# Nanobody against a DUF1330 domain protein: mutation log

The target was a DUF1330 domain-containing protein from Pseudomonadota, possibly one domain of a longer chain. The binder was a nanobody, a single antibody domain that reaches its target mainly through three loops, CDR1, CDR2 and CDR3. Mutations were tried in turn, each on the running best, which changed only when a mutant ranked higher. Everything here is computed, not measured: the complexes were predicted, and each mutant was ranked by how good its modelled interface looked.

Target sequence: MSTNSCQALVQLFLPVYGNDGKAFPRAMFDAVRDELTEEFGGATAFAHSPAVGAWEDDDGDVCRDDVILYEVMADTLDREWWQGYRKTLEARFEQEEILLRATAVERL

Starting nanobody: QVQLQESGGGLVQAGGSLRLSCAASGYTVSDYETGWYRQAPGKEREFVAAIVNEGKTYYADSVKGRFTISRDNAKNTVYLQMNSLKPEDTAVYYCAASSLGSPFDDYWGQGTQVTVSS

Predicted complex (target, then binder):
Amino acid sequence: MSTNSCQALVQLFLPVYGNDGKAFPRAMFDAVRDELTEEFGGATAFAHSPAVGAWEDDDGDVCRDDVILYEVMADTLDREWWQGYRKTLEARFEQEEILLRATAVERL
Amino acid sequence: QVQLQESGGGLVQAGGSLRLSCAASGYTVSDYETGWYRQAPGKEREFVAAIVNEGKTYYADSVKGRFTISRDNAKNTVYLQMNSLKPEDTAVYYCAASSLGSPFDDYWGQGTQVTVSS
Repeated sequence: MSTNSCQALVQLFLPVYGNDGKAFPRAMFDAVRDELTEEFGGATAFAHSPAVGAWEDDDGDVCRDDVILYEVMADTLDREWWQGYRKTLEARFEQEEILLRATAVERL
Repeated sequence: QVQLQESGGGLVQAGGSLRLSCAASGYTVSDYETGWYRQAPGKEREFVAAIVNEGKTYYADSVKGRFTISRDNAKNTVYLQMNSLKPEDTAVYYCAASSLGSPFDDYWGQGTQVTVSS
């Protein structure tokens, strides 16, 4: 029962804004969605604006912490693939660390 | 206010070439991201290529090396040069413009049909 019902929900968080405060081009987010769709058969992207995501930095500028959340249901969690993909995205989005987490889920 | 008009679609043999045009009004193409998307019957719309305000270009892996996006600021027009066309490139091609401060607010053209015969 449990082995037939166990899947992974993988959540990938990408910043909307780069270190210079400018939004990344839509094309970059569309490419990620399409790459995940090709690999896993589907991906859902959400715009997310945390309540504490906007704050001033030391210079008084507003920091934008808006993120795009991608959700992928995977039958099995390929950790090597996801770690490689995360490194690719860290380079592409010029980030030192991109949040990637997986949760075991049961399909009802 | 913002309007995008695609042109240049049609029927072409596999291996052939076609150039799509996106004439823009109501915005300046050098100030926006402008891109091409395509939708084949029964499939979701997918990203093809984009050019951003500073001129950098982005391509889907499936078209890299075959398609080239460019713009003519004097004509306020963005082009998609499509070479080495394959039947798999058959789709309705849409031009879209996106605001730099809001990447999910966008404007779309009506689309132009590209059909690649084998």

Both chains are numbered sequentially as shown, so nanobody positions may differ from standard antibody schemes.

## The site and the starting interface

The site on the target centred on a helix running from Arg26 to Asp34. Beside it lay the loop residues Val16, Tyr17, Ala23, Phe24 and Pro25, and the strand residue Ile68. It was thus a mix of greasy surface, arginines and acids.

In the starting model, the binder's Glu33 (CDR1) packed against target Pro25 and Arg26, and its side chain hydrogen-bonded to the backbone of Arg26 and Ala27. Tyr58 (CDR2) covered Pro25, Ala27 and Met28, with Val52 also on Pro25. In CDR3, Phe104 packed on Ile68 and Asp106 formed a salt bridge with Arg26. The framework helped too: Tyr37 hydrogen-bonded to Asp30, and Phe47 packed on Ala27 and Asp30 while its backbone hydrogen-bonded to Asp34. Two binder acids sat awkwardly near target acids, Glu46 by Asp34 and Asp61 by Glu35.

## Y58W/P103V

This mutant, altered in CDR2 and CDR3, ranked lower than the starting design, which stayed the running best. Tyr58 had covered target Pro25, Ala27 and Met28, while Pro103 only grazed Val16, Ala23 and Arg26. Neither new side chain was placed reliably. Tryptophan is bulkier than tyrosine and may have fitted less well, but the two mutations cannot be separated.

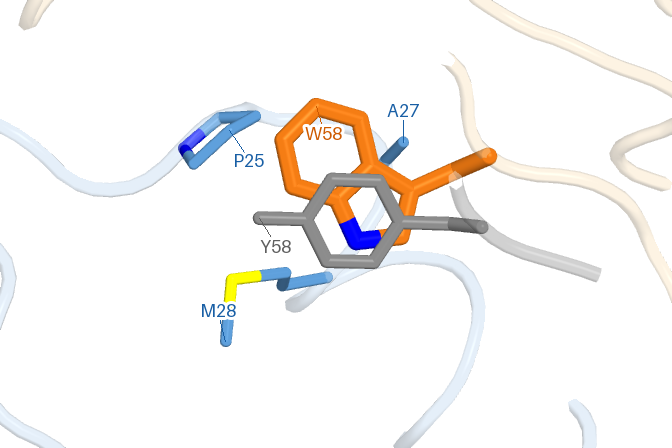
Y58W beside target Pro25, Ala27 and Met28, with the old side chain in gray, the new one in orange and the target in blue. Here and below, any dashes link polar atoms that lie close in one sampled model; the text follows the consensus of the predictions, so the two can differ.

## E33Y

Putting tyrosine at CDR1 position 33 ranked lower, and the mutation was dropped. Glu33 had packed on target Pro25 and Arg26 and hydrogen-bonded through its side chain to the backbone of Arg26 and Ala27. The model gave no dependable position for Tyr33. A likely reason is the loss of a compact acid beside an arginine, which a large neutral ring does not replace.

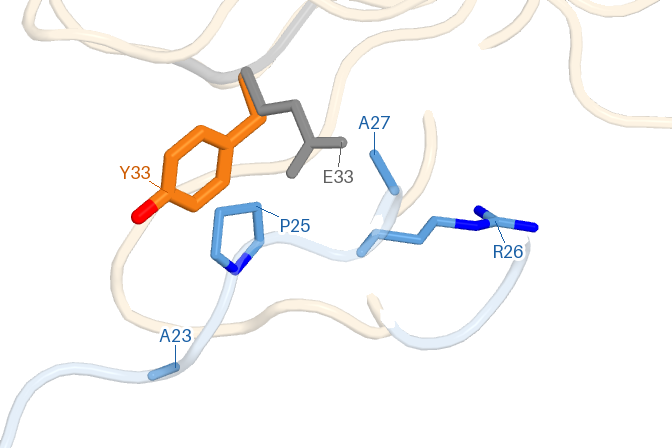
E33Y, laid onto the earlier design's pose, near target Ala23, Pro25, Arg26 and Ala27.

## Y58N/S98Y

With asparagine in CDR2 and tyrosine in CDR3, the mutant ranked lower and was not kept. Tyr58 had packed on target Pro25, Ala27 and Met28; Ser98 had made only a slight contact with Arg26. The new contacts could not be read with confidence. Asparagine lacks the broad ring that suited this greasy patch, which may have mattered, though S98Y could also have contributed.

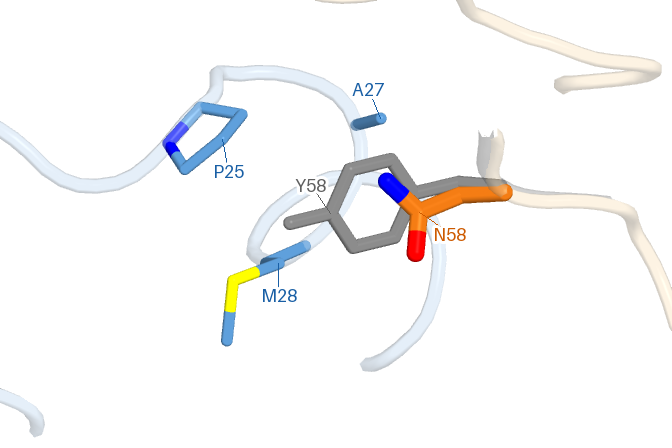
Y58N, laid onto the earlier design's pose, near target Pro25, Ala27 and Met28.

## Y58D

This single mutation in CDR2 ranked lower, so Tyr58 remained. The tyrosine's ring had rested on target Pro25, Ala27 and Met28. Where Asp58 would sit was uncertain, but a small charged side chain is probably a poor match for three largely nonpolar neighbours. Here the drop belonged to position 58 alone.

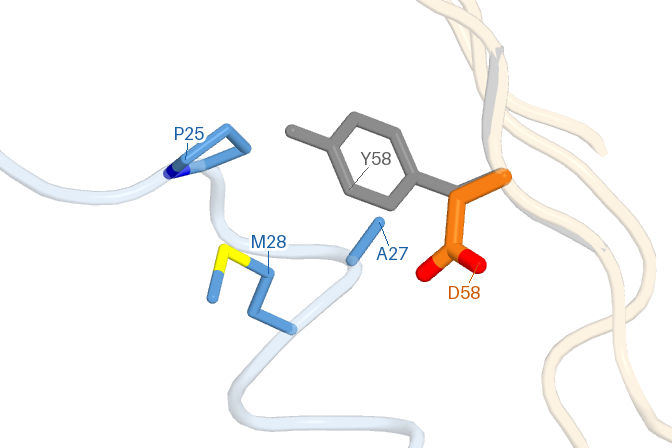
Y58D, laid onto the earlier design's pose, near target Pro25, Ala27 and Met28.

## G101W

Replacing the CDR3 glycine with tryptophan ranked lower, and Gly101 was retained. The glycine had only brushed target Tyr17, so there was little contact to lose. Trp101 had no trustworthy placement; perhaps so large a side chain was hard to accommodate at this point in the loop.

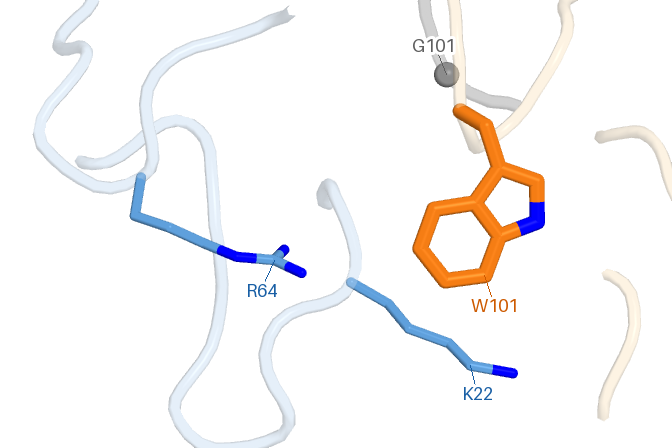
G101W in CDR3, with target Lys22 and Arg64 drawn.

## E33T

Threonine at position 33 ranked lower, leaving the running best unchanged. Glu33's packing on target Pro25 and Arg26, and its side-chain hydrogen bonds to the backbone of Arg26 and Ala27, were no longer reliably modelled. Threonine is polar but shorter and uncharged, so polarity alone was probably not enough here.

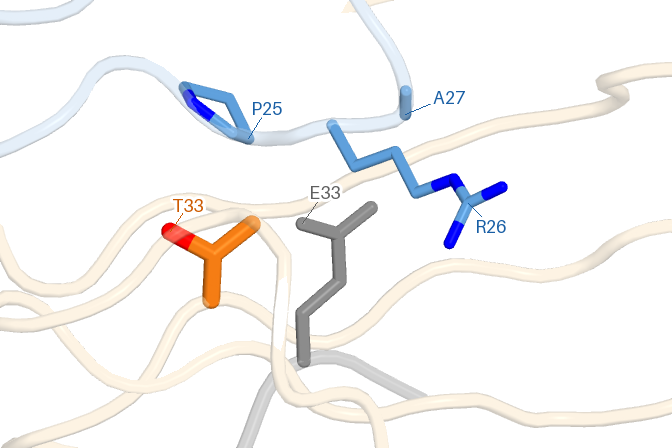
E33T near target Pro25, Arg26 and Ala27.

## A50S/Y58S

These two CDR2 mutations together ranked lower and were discarded. Ala50 had made a marginal contact with target Ala27, whereas Tyr58 had packed on Pro25, Ala27 and Met28. Neither serine was confidently positioned. Losing the tyrosine ring is the more obvious cost, but the pair was tested only as a pair.

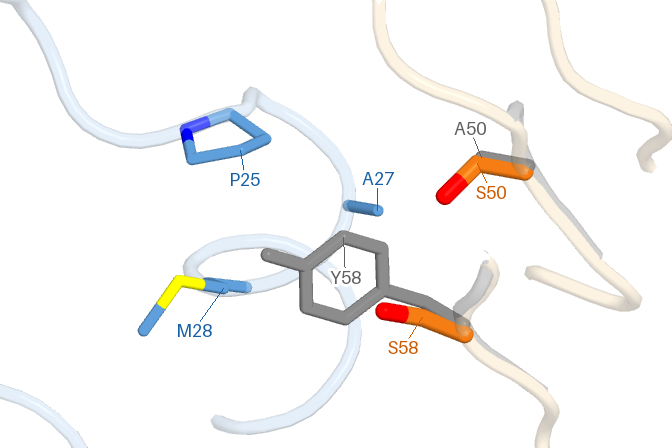
Y58S and A50S, laid onto the earlier design's pose, near target Pro25, Ala27 and Met28.

## S98G

Removing the side chain of Ser98 in CDR3 ranked lower, and the serine stayed. Its contact with target Arg26 had been slight, and the glycine mutant gave no clear picture of what replaced it. Glycine also makes a loop more flexible, which might explain a drop larger than so small a contact would suggest.

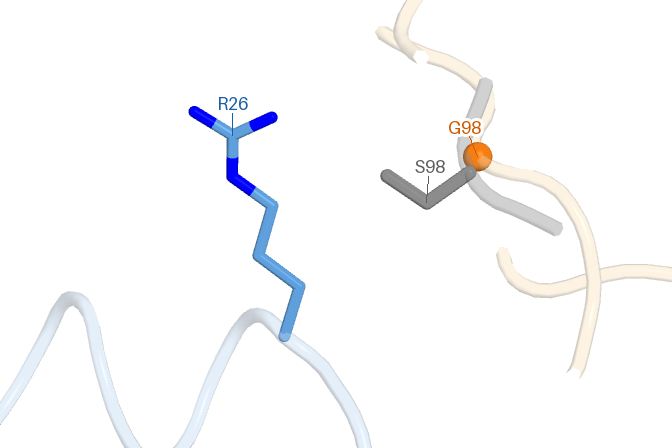
S98G near target Arg26.

## G101F

Phenylalanine at position 101 ranked lower, so the glycine was kept again. Gly101's light touch on target Tyr17 gave way to a ring that the model could not place with assurance. As with tryptophan, a bulky nonpolar side chain seemed unsuited to this position, though the contacts do not show why.

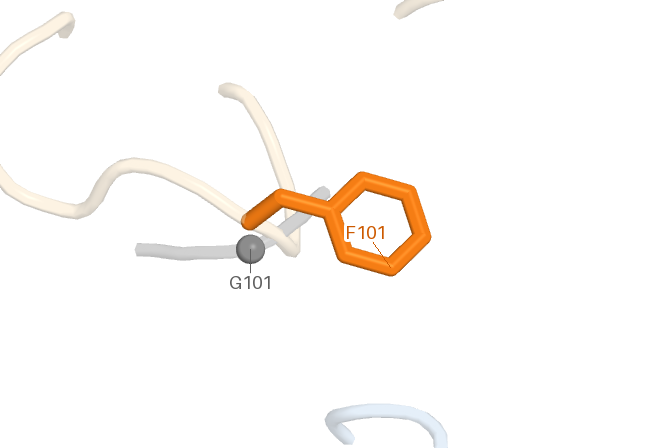
G101F, laid onto the earlier design's pose, with no target residue close enough to be drawn.

## G101E

Glutamate at the same position ranked higher, and this mutant became the running best. In place of Gly101's faint contact, the backbone of Glu101 hydrogen-bonded to target Tyr17, and neighbouring Pro103 now packed on Val16. The acid itself had no listed partner. Its negative charge may have suited a surface that includes arginines, but that is only an inference.

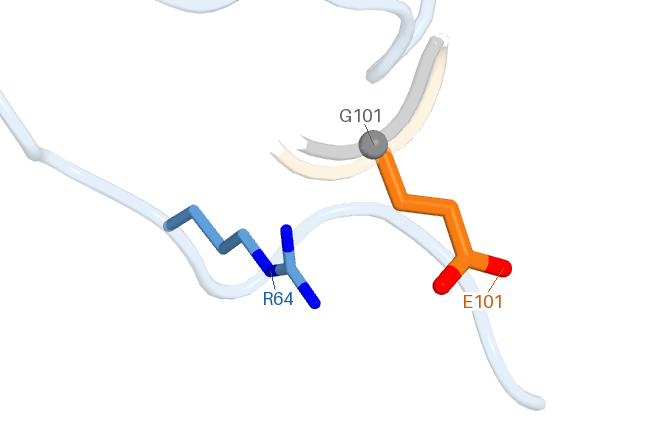
G101E in CDR3, with target Arg64 drawn.

## E33M/Y58I

Tested on the G101E background, this CDR1 and CDR2 pair ranked far lower and was rejected. Glu33 had supplied side-chain hydrogen bonds to the backbone of target Arg26 and Ala27, and Tyr58 had covered Pro25, Ala27 and Met28. Neither replacement was modelled with confidence. Methionine brings no charge and isoleucine no ring; the share of each in the fall is unknown.

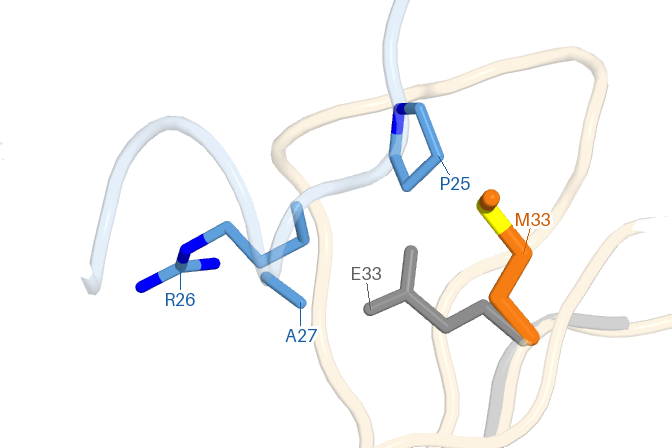
E33M, laid onto the earlier design's pose, near target Pro25, Arg26 and Ala27.

## P103N/F104L

Changing these adjacent CDR3 residues ranked far lower, and both originals were kept. In the running best, Pro103 packed on target Val16, Ala23 and Arg26 and hydrogen-bonded to Arg26 through its backbone. Phe104 packed on Arg26, Phe29 and Ile68. No reliable arrangement emerged for the new pair. Swapping a rigid proline for polar asparagine and a ring for a smaller leucine may both have hurt.

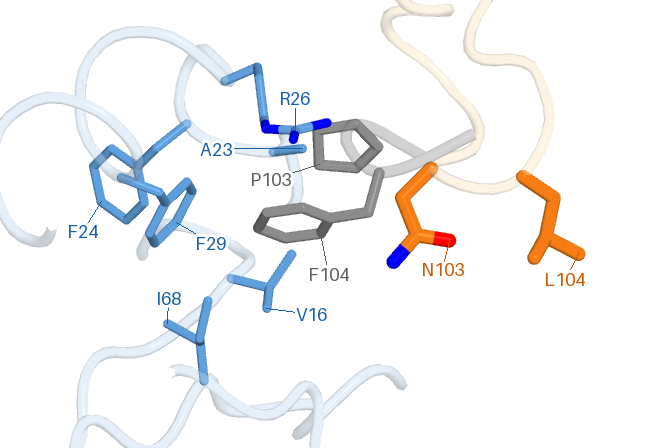
P103N and F104L, laid onto the earlier design's pose, near target Val16, Ala23, Phe24, Arg26, Phe29 and Ile68.

## F104S

Serine in place of Phe104 ranked far lower, this time with no second mutation to share the blame. The phenylalanine had packed on target Arg26, Phe29 and Ile68, and Ser104 had no dependable pose. A small polar side chain cannot fill the space of an aromatic ring, which is the likely cause.

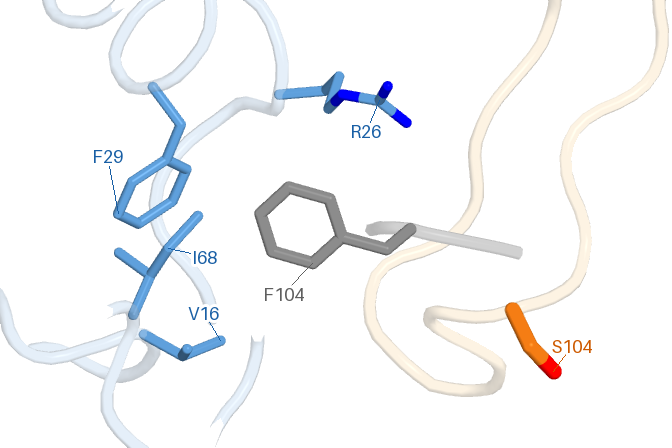
F104S, laid onto the earlier design's pose, near target Val16, Arg26, Phe29 and Ile68.

## E33I

Isoleucine at position 33 ranked far lower, and Glu33 was retained. Again the residue at stake was the one packing on target Pro25 and Arg26 and hydrogen-bonding by its side chain to the backbone of Arg26 and Ala27. Ile33 was not placed with confidence. Being purely hydrocarbon, it could not make those hydrogen bonds.

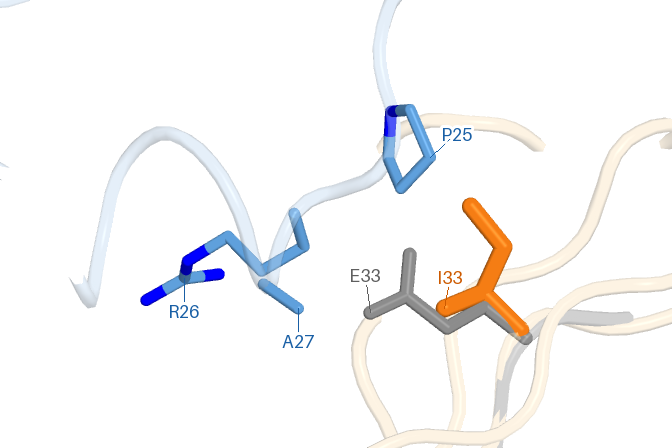
E33I, laid onto the earlier design's pose, near target Pro25, Arg26 and Ala27.

## S102N

Asparagine at CDR3 position 102 ranked higher, so this mutation was carried forward alongside G101E. Ser102 had no lasting contact with the target; Asn102 just reached Tyr17. The longer polar side chain may have helped at this edge, although so slight a contact does not fully account for the gain.

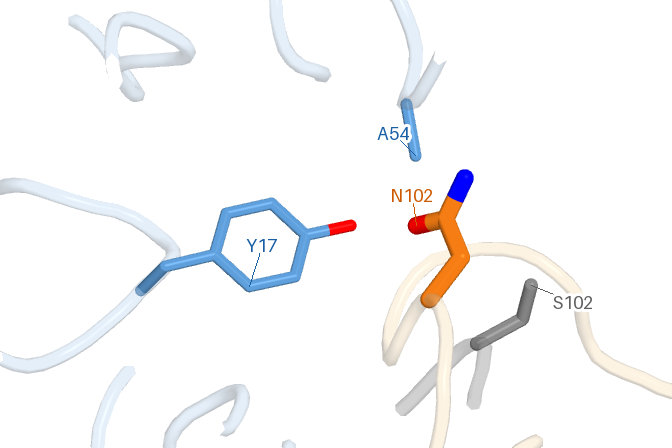
S102N near target Tyr17 and Ala54.

## E33M/N102L

This pair, in CDR1 and CDR3, ranked far lower, and the running best stood. Glu33's packing and hydrogen bonds at target Pro25, Arg26 and Ala27 were at risk, along with Asn102's light touch on Tyr17. Neither new side chain settled convincingly. Both mutations replaced a polar side chain with a greasy one, a plausible common fault, but their effects cannot be divided.

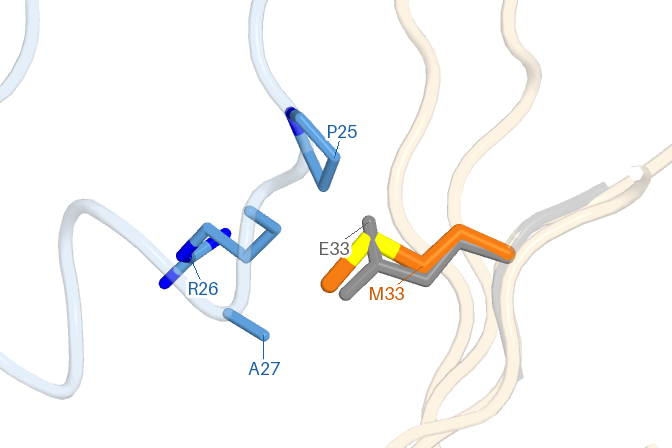
E33M, laid onto the earlier design's pose, near target Pro25, Arg26 and Ala27.

## G55S/K56E

This CDR2 double mutant ranked higher and became the running best. Neither Gly55 nor Lys56 had held a steady contact with the target. Ser55 gained none, and Glu56 only skimmed Pro25. K56E reversed a charge at the rim of the site, but the contacts do not explain the improvement or show which mutation brought it.

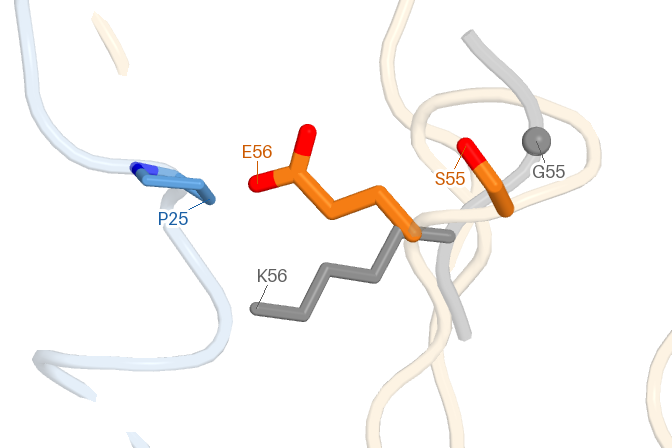
K56E and G55S in CDR2, with target Pro25 drawn.

## N102V

Valine at position 102 ranked far lower and was not adopted. Asn102's slight contact with target Tyr17 disappeared, and losses spread further: the salt bridge from the binder's Glu44 to Arg33, Ser98's packing on Arg26, and the backbone hydrogen bond from Glu101 to Tyr17. Exchanging a polar side chain for a nonpolar one may have unsettled the loop.

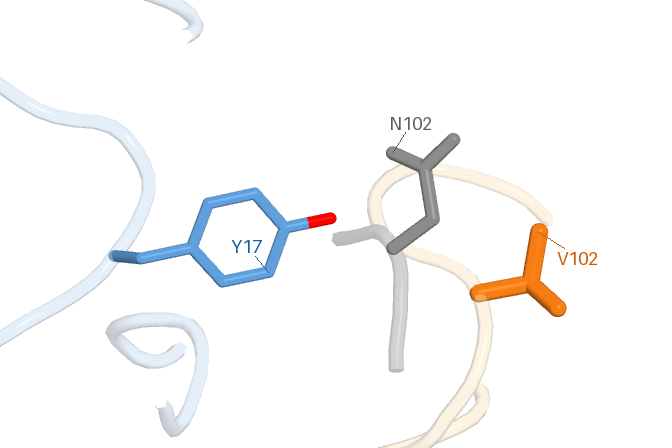
N102V near target Tyr17.

## E101R/F104V

Altering these two CDR3 positions together ranked far lower, so Glu101 and Phe104 stayed. Glu101 had hydrogen-bonded to target Tyr17 through its backbone, while Phe104 had packed on Arg26, Phe29 and Ile68. The replacements lacked a confident pose. One mutation reversed a charge and the other removed a ring; either could have done harm.

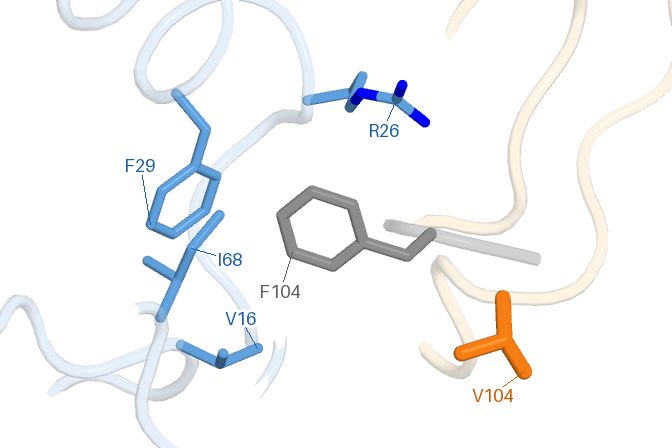
F104V, laid onto the earlier design's pose, near target Val16, Arg26, Phe29 and Ile68.

## The final design

The overall best was the G55S/K56E/G101E/S102N mutant, which ranked far higher than the starting design. Its interface was predicted with moderate confidence, and whether it truly binds is unknown.

Final nanobody: QVQLQESGGGLVQAGGSLRLSCAASGYTVSDYETGWYRQAPGKEREFVAAIVNESETYYADSVKGRFTISRDNAKNTVYLQMNSLKPEDTAVYYCAASSLENPFDDYWGQGTQVTVSS

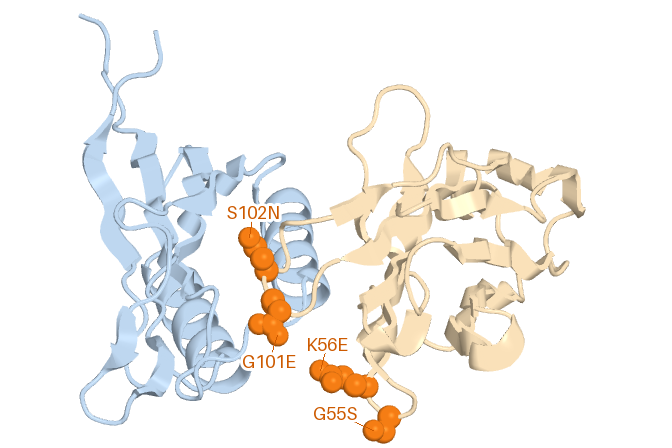
The whole final complex, with the target in pale blue, the binder in pale orange and the side chains that differ from the start as orange spheres.

## What this target wants from a binder

The predictions favor an acid at position 33, where glutamate's side chain can hydrogen-bond to the backbone of target Arg26 and Ala27. Tyrosine, threonine and isoleucine each ranked lower on their own, and methionine did so only in company.

Position 58 is best left as tyrosine, covering Pro25, Ala27 and Met28. Aspartate alone ranked lower; tryptophan, asparagine, serine and isoleucine also fell, but always beside another mutation.

In CDR3, position 104 calls for a large aromatic side chain against Arg26, Phe29 and Ile68. Serine alone was costly, while leucine and valine were tested only in pairs. Keeping Pro103 is sensible, though its replacements were never isolated. Ser98 is also worth keeping, since glycine ranked lower.

Position 101 favored glutamate over glycine, and glycine over tryptophan or phenylalanine; arginine remains unresolved because it came with F104V. At 102, asparagine did better than serine and much better than valine, so a polar side chain looks preferable. Serine at 55 with glutamate at 56 is favored as a pair, with the credit undivided.

Above all, the predictions advise against trading the acid at 33 or the ring at 104 for something merely small or greasy. Changes at the rim could still help, even where the modelled contacts gave little explanation.